The target, a bacterial Cd(II)/Pb(II)-responsive transcriptional regulator: MKIGELARKAGCPVETVRYYEKEGLLQAPLRDIENNYRHYDNAHLEKLLFIRRCRALDMTHEEIRGLLKAMNTHGKDCGPVDAIISDHLAHVQHRIAELLALEKQLKELHDFCNADRSVDGCGIVQKLTSLDEDNEILPSPPTEHLGGVH

The starting design, a 79-residue minibinder: NPKLEEAEKLMDDVYDKMFDAEDSPDPAERERYEELMAKMGEYETILALYRAIEGQEDKYPRANRQFEEMLEALKELAQ

This is the structural model for those sequences.
Amino acid sequence: MKIGELARKAGCPVETVRYYEKEGLLQAPLRDIENNYRHYDNAHLEKLLFIRRCRALDMTHEEIRGLLKAMNTHGKDCGPVDAIISDHLAHVQHRIAELLALEKQLKELHDFCNADRSVDGCGIVQKLTSLDEDNEILPSPPTEHLGGVH
Amino acid sequence: NPKLEEAEKLMDDVYDKMFDAEDSPDPAERERYEELMAKMGEYETILALYRAIEGQEDKYPRANRQFEEMLEALKELAQ
Repeated sequence: MKIGELARKAGCPVETVRYYEKEGLLQAPLRDIENNYRHYDNAHLEKLLFIRRCRALDMTHEEIRGLLKAMNTHGKDCGPVDAIISDHLAHVQHRIAELLALEKQLKELHDFCNADRSVDGCGIVQKLTSLDEDNEILPSPPTEHLGGVH
Repeated sequence: NPKLEEAEKLMDDVYDKMFDAEDSPDPAERERYEELMAKMGEYETILALYRAIEGQEDKYPRANRQFEEMLEALKELAQ
């Protein structure tokens, strides 16, 4: 099949398929002898669907790469696969705890505002304008790091 | 649906042609590739919409016209 058909069957953009191919998560396509066009097979589709399922579980590309490697090594030993899944579960549990802490902070802000009906006494406004450091907003939920060290 | 099959075939032909420019050393070639990739993404949306209204095209004249215009543009791009 061609890349457009593969992407449609997998339910993802063509750009995503190309990205996975370039990152080595998806194996390179075969080339047609006559026209050098890319040819993808059911093994490509199955691997792409597998990657998408892992992404739906919020696994990183590095975790998925490790999982694919572990599955190819012996095919009979689940120990390395189980370790990757268990470690990912621990990461997800940690993120849940962080979001629960954020929920508590937002609820406290909301309850503050309900205790005062005036703009000058709005607890949300006062708390946001009096954070420990100028220009700091409420702590973010766990997300991508915004800056690197130079 | 023969129109859907034609559109899908033409889109695949365009994809195969355009990927040679993906890593071109010429910045103008890379920019044209990116513009075409964005246009192909729009065409995938039009294709999906047309597939969703299959058998009801008379009720959705704007979506049907969009698809026909896309089909003609794809014939030009695939040459």

The site on the target combines a small nonpolar patch (Ile3, Gly4, Pro13, Val14) with Tyr37 and many basic residues: Lys2, Arg8, Arg18, Lys22, Arg31 and Arg38. The binder faces it mainly with its first helix, helped by the second. All structures and binding outcomes here are computed, and none has been measured. Each round edits the incumbent, the best design so far, and is judged against it.

Round 1 tries Y15W, K17W and E22D, and computed binding goes down. The binder's Tyr15 lies against target Ile3, Gly4 and Val14, and the bulkier Trp gives up Gly4. Trp17 loses a faint contact with target Tyr37, while Asp22 keeps the salt bridges to target Arg18 and Lys22. Other salt bridges rearrange, so no single cause stands out.

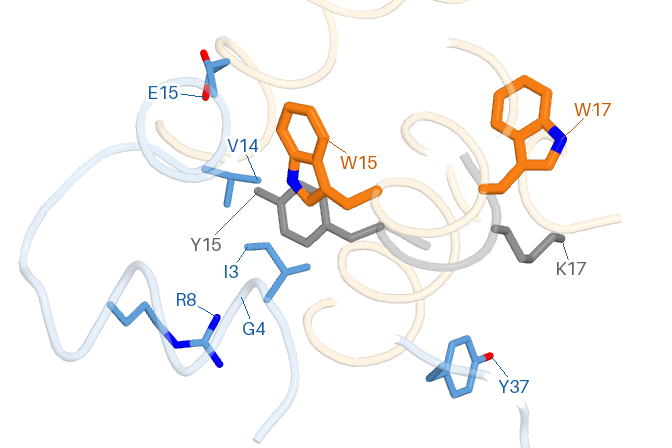
Y15W and K17W near target Ile3, Gly4, Val14 and Tyr37, with old side chains gray, new ones orange and target residues blue. Throughout, dashed lines are the polar contacts of just the one model drawn; the text goes by what most predictions agree on, which may be fewer bonds.

Round 2 combines E8Y, D12S and E22D, which is predicted to weaken binding. The variant has no reliable docked position. Binder Glu8 and Asp12 had both met target Arg8, with Asp12 also hydrogen bonding to the Gly4 backbone. Removing two acids from this basic surface is a plausible cause.

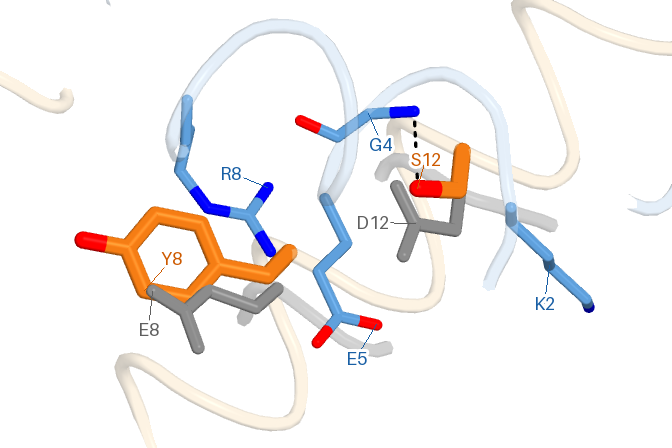
D12S and E8Y with target Lys2, Gly4, Glu5 and Arg8.

In round 3, D16T and F19T are predicted to be harmful, and the complex is again uncertain. Threonine can replace neither the charge that binder Asp16 offers target Lys2 nor, probably, the broad ring that binder Phe19 sets among target Ile3, Val14, Arg18 and Arg38.

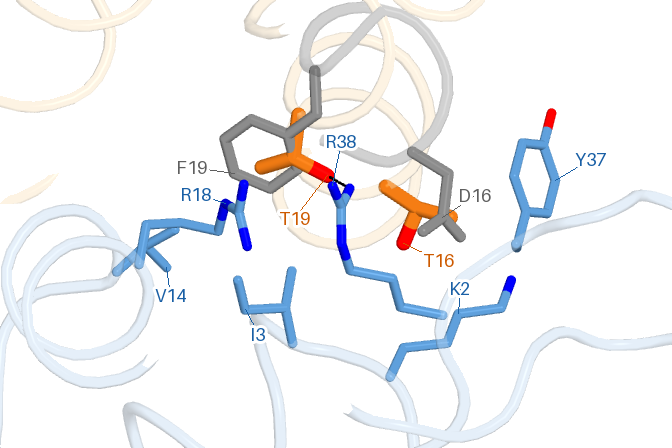
F19T and D16T with target Lys2, Ile3, Val14, Arg18, Tyr37 and Arg38.

With P2A and D16E in round 4, computed binding goes up sharply. Binder position 2 stays clear of the target. Glu16, one carbon longer than Asp, trades the salt bridge to target Lys2 for one to Arg38 and hydrogen bonds to that arginine's backbone. Binder Asp13 also gains a hydrogen bond to target Tyr37. This anchoring is the likelier source of the gain, though Ala2 could help the helix. Both edits carry forward.

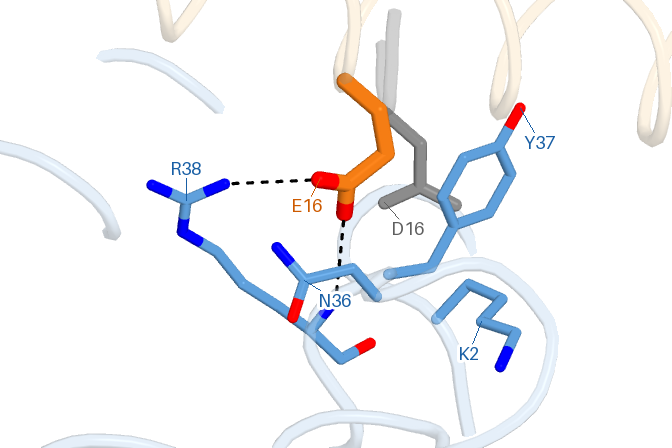
D16E with target Lys2, Asn36, Tyr37 and Arg38.

Round 5 brings F19Y, D23E and R62E, and computed binding falls. The binder's Tyr19 loses target Val14, and Glu23 pairs with target Arg38 where Asp23 had paired with Lys22. Binder position 62, on the third helix, is away from the interface.

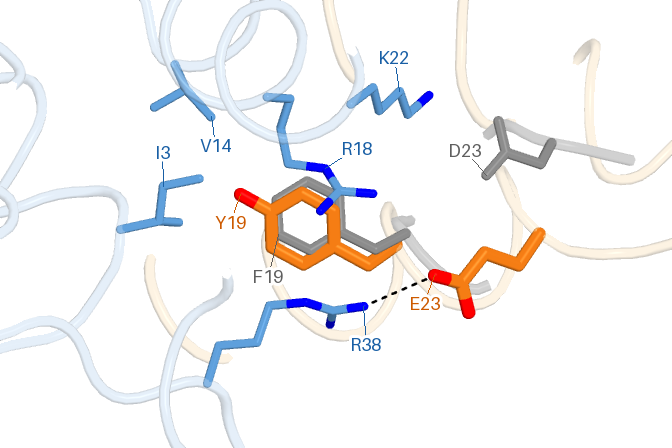
F19Y and D23E with target Ile3, Val14, Arg18, Lys22 and Arg38.

Round 6 repeats F19Y and D23E alone and is also predicted to weaken binding, so the loss does not require R62E. Binder Tyr19 again misses target Val14, and Glu23 merely grazes target Arg18. In both rounds, binder Arg51 sits near target Arg8, a potentially repulsive pairing.

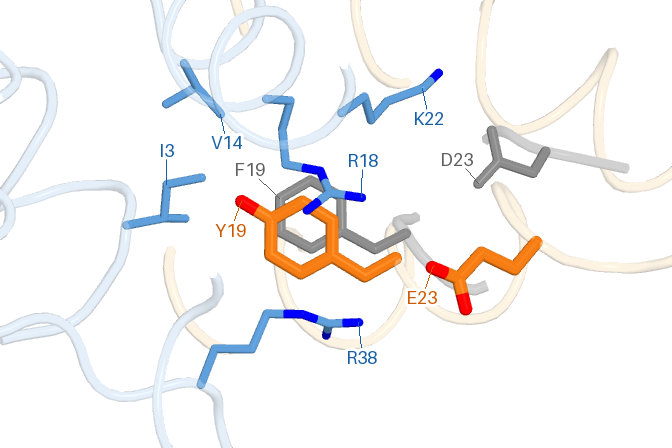
F19Y and D23E beside target Ile3, Val14, Arg18, Lys22 and Arg38.

Round 7's E8I, F19N and L47R are predicted to be very harmful. The binder's Asn19 leaves the nonpolar patch to hydrogen bond with target Arg31, Asn36 and Arg38. The binder shifts, and its Glu16 loses the backbone bond to Arg38. Ile8 touches target Arg8, but Arg47 puts a positive charge beside it. The new polar contacts apparently cannot make up for all this.

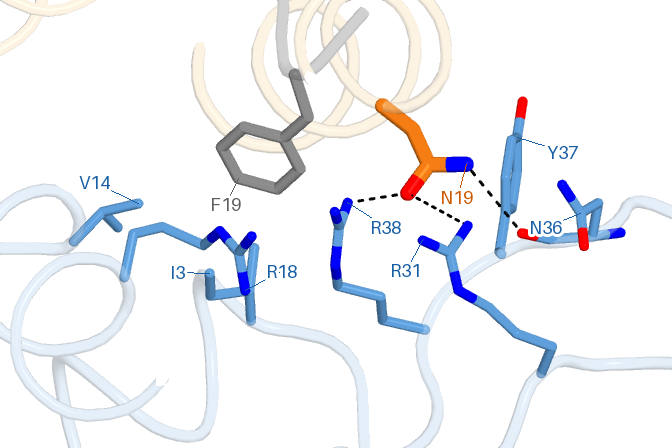
F19N with target Ile3, Val14, Arg18, Arg31, Asn36, Tyr37 and Arg38.

In round 8, F19E and L47A lower computed binding. Binder Glu19 forms salt bridges with target Arg31 and Arg38, and Ala47 no longer reaches target Arg8. The binder moves again, breaking its hydrogen bonds from Asp13 and Glu16 to target Tyr37 and the Arg38 backbone. Even a complementary charge seems a poor substitute for the ring.

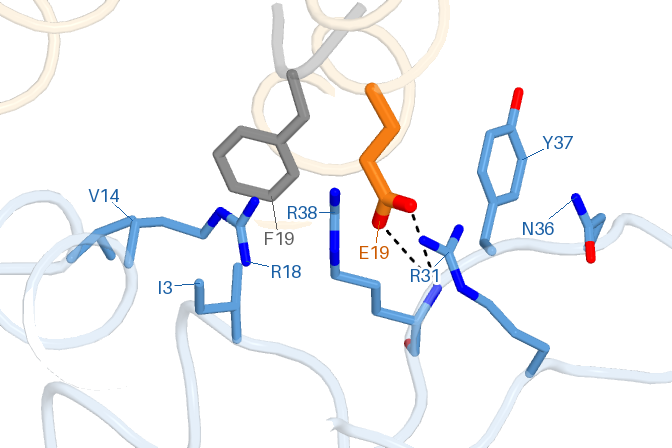
F19E with target Ile3, Val14, Arg18, Arg31, Asn36, Tyr37 and Arg38.

Round 9 makes Y15F, F19Y and D23E, and computed binding drops steeply. The binder's Phe15 keeps the old tyrosine's contacts, Tyr19 hydrogen bonds to target Tyr40, and Glu23 pairs with target Arg38. Binder Asp13 loses its bond to target Tyr37, and Glu44 and Leu47 let go of target Arg8. Only Y15F separates this from round 6, so it appears to hurt in this setting.

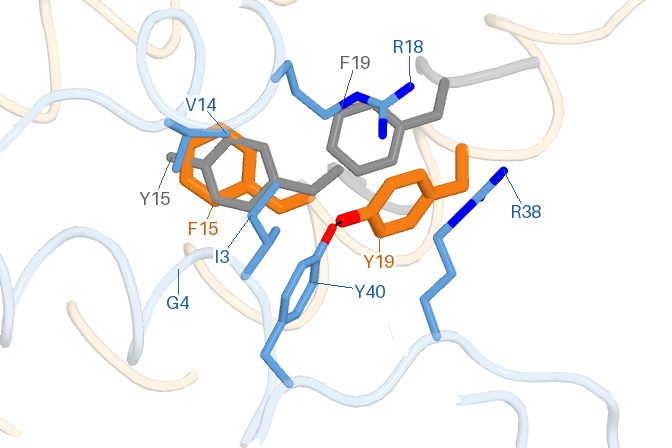
F19Y and Y15F with target Ile3, Gly4, Val14, Arg18, Arg38 and Tyr40.

Round 10, with Y15F, D23E and P25G, is predicted to strengthen binding. The binder's Phe15 rests on target Ile3 and Val14, while Phe19 gives up Val14. Glu23 now bridges target Arg18, Arg31 and Arg38, and binder Asp20 and Glu8 gain salt bridges to Arg31 and Arg8. Gly25 makes no contact, but may loosen its loop and help the nearby acids settle. Compared with round 9, the differences are Phe19 and Gly25, and either could matter. All three edits join the incumbent.

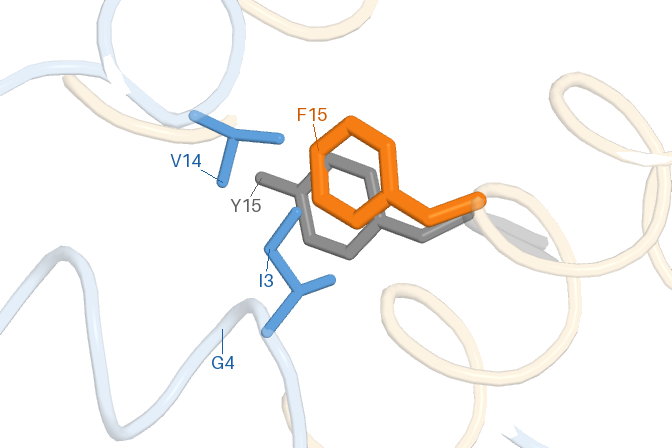
Y15F with target Ile3, Gly4 and Val14.

Round 11 tests F15Y, F19Y and M37K, which are predicted to be harmful. Binder Tyr15 keeps the same partners, while Tyr19 swaps target Arg38 for Val14, so losing Val14 cannot be tyrosine's general problem. Lys37 only brushes target Glu15 despite their opposite charges, whereas Met37 lay against it. Binder Glu44 also loses its hydrogen bond to the target's Val14 backbone.

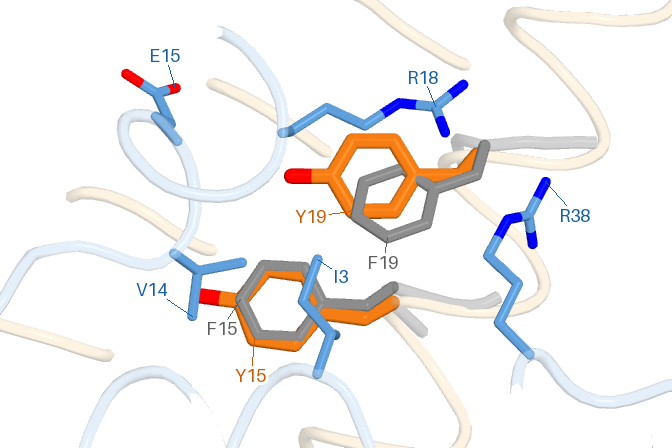
F19Y and F15Y with target Ile3, Val14, Glu15, Arg18 and Arg38.

In round 12, E8S, E16R and E44Q are predicted to weaken binding severely, leaving no dependable binding geometry. The binder's three glutamates had engaged target Arg8, Arg38 and the Val14 backbone, respectively. Arg16 would face another arginine, making charge repulsion a likely contributor.

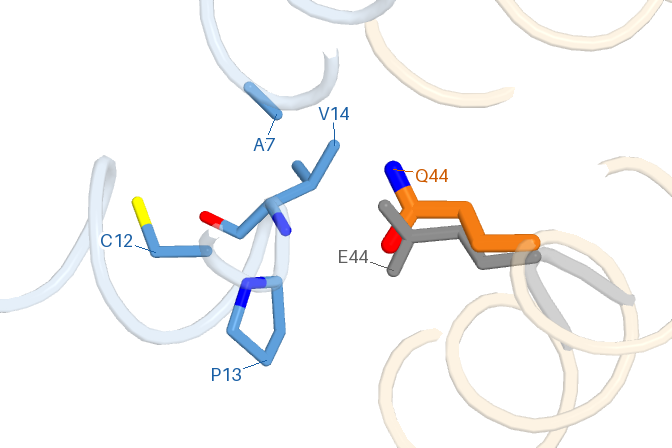
E44Q, laid onto the incumbent's pose, with target Ala7, Cys12, Pro13 and Val14.

With E16Q, E23V and R51Q in round 13, computed binding goes far down. Binder Gln16 keeps the backbone hydrogen bond to target Arg38 but cannot form the salt bridge, and Val23 abandons the target's arginine cluster. Gln51 removes the like charge near target Arg8, yet any benefit seems outweighed by the missing acids.

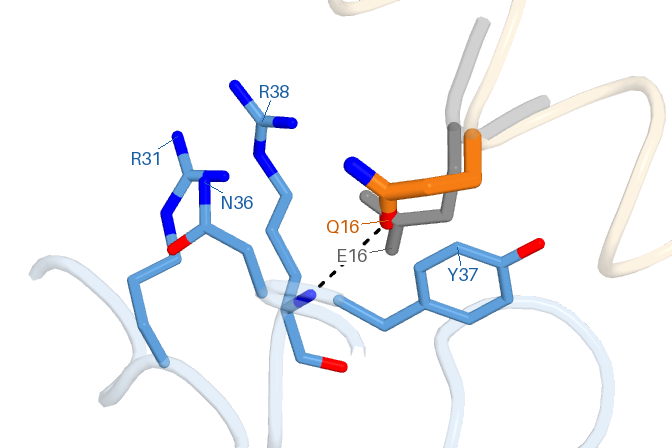
E16Q with target Arg31, Asn36, Tyr37 and Arg38.

Round 14 pairs E8I with E16D and is predicted to be harmless, though no better, so the incumbent stays. Binder Ile8 gives up the salt bridge to target Arg8, which suggests that bridge is dispensable. Asp16 keeps both the salt bridge and the backbone bond to target Arg38. In this setting, charge appears to matter more than length at binder position 16.

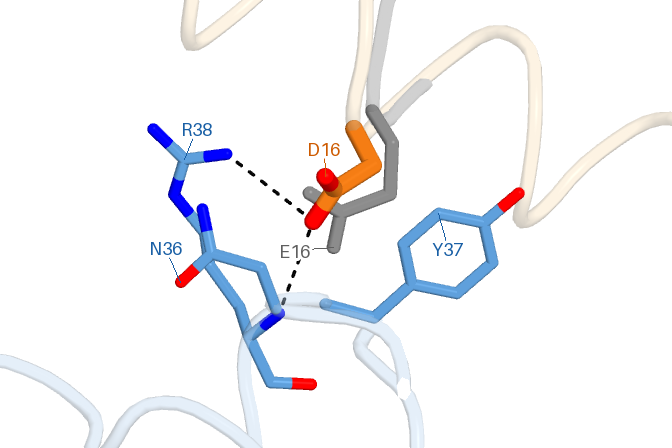
E16D with target Asn36, Tyr37 and Arg38.

Round 15's E16A, E22W and E44N are predicted to be strongly harmful, and the binder's placement becomes uncertain. Gone are the binder acids that held target Arg38, the Arg18 and Lys22 pair, and the Val14 backbone. Their separate contributions cannot be resolved.

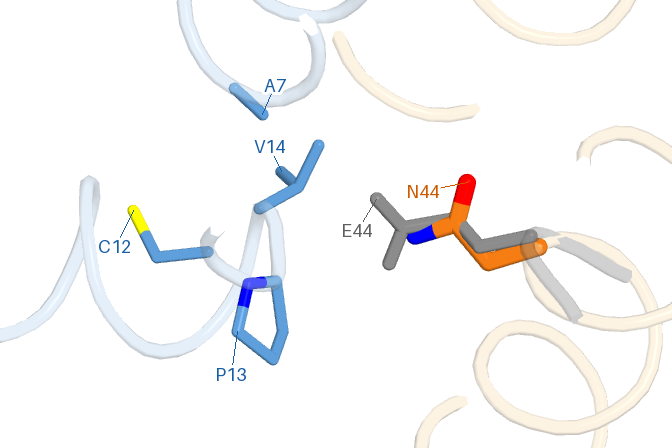
E44N, laid onto the incumbent's pose, with target Ala7, Cys12, Pro13 and Val14.

In round 16, E16I, F19M and L47A send computed binding down substantially. Binder Met19 keeps the ring's partners, and Ala47 loses only a slight contact with target Arg8. Ile16 touches target Lys2 and Tyr37 but has no way to hydrogen bond through its side chain to Arg38, making it the leading suspect. Binder Asp12 and Asp13 lose hydrogen bonds too.

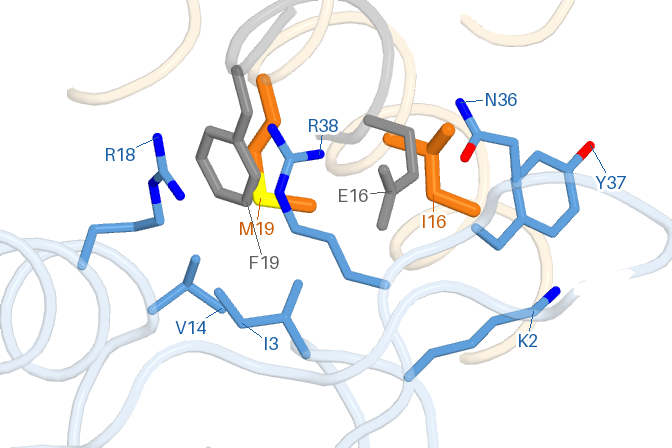
F19M and E16I with target Lys2, Ile3, Val14, Arg18, Tyr37 and Arg38.

The best design is the one from round 10, carrying P2A, Y15F, D16E, D23E and P25G. Its modelled interface is confident, and it is predicted to bind far better than the start.

Its sequence: NAKLEEAEKLMDDVFEKMFDAEESGDPAERERYEELMAKMGEYETILALYRAIEGQEDKYPRANRQFEEMLEALKELAQ

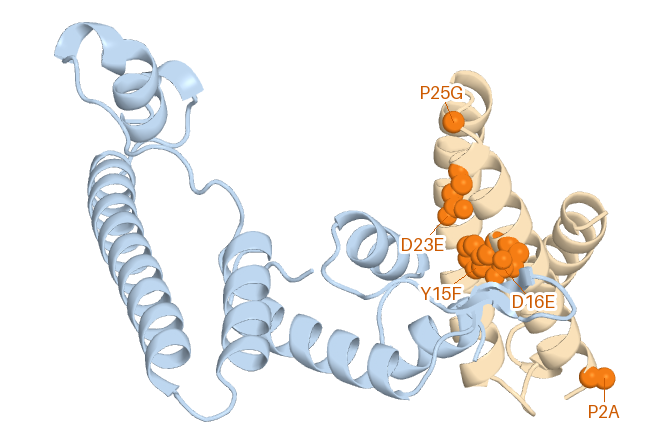
The whole final complex, with the target pale blue, the binder pale orange and side chains that differ from the start as orange spheres.

The predictions favor a compact aromatic center ringed by acids. On the binder, Phe15 and Phe19 cover target Ile3, with Phe15 also reaching Val14 and Phe19 lying against Arg18 and Arg38. Position 16 wants a carboxylate that engages both the side chain and backbone of target Arg38. Binder Asp20, Glu22 and Glu23 meet the basic cluster of Arg18, Lys22, Arg31 and Arg38. Binder Asp12, Asp13 and Glu44 add hydrogen bonds to the target's Gly4 backbone, Tyr37 and Val14 backbone, while position 8 looks more forgiving.

The predictions disfavor replacing Phe19, even with Tyr, as well as neutral or positive residues at binder position 16 and removing several interface acids at once. Because the edits came in groups, these preferences are inferred from recurring patterns.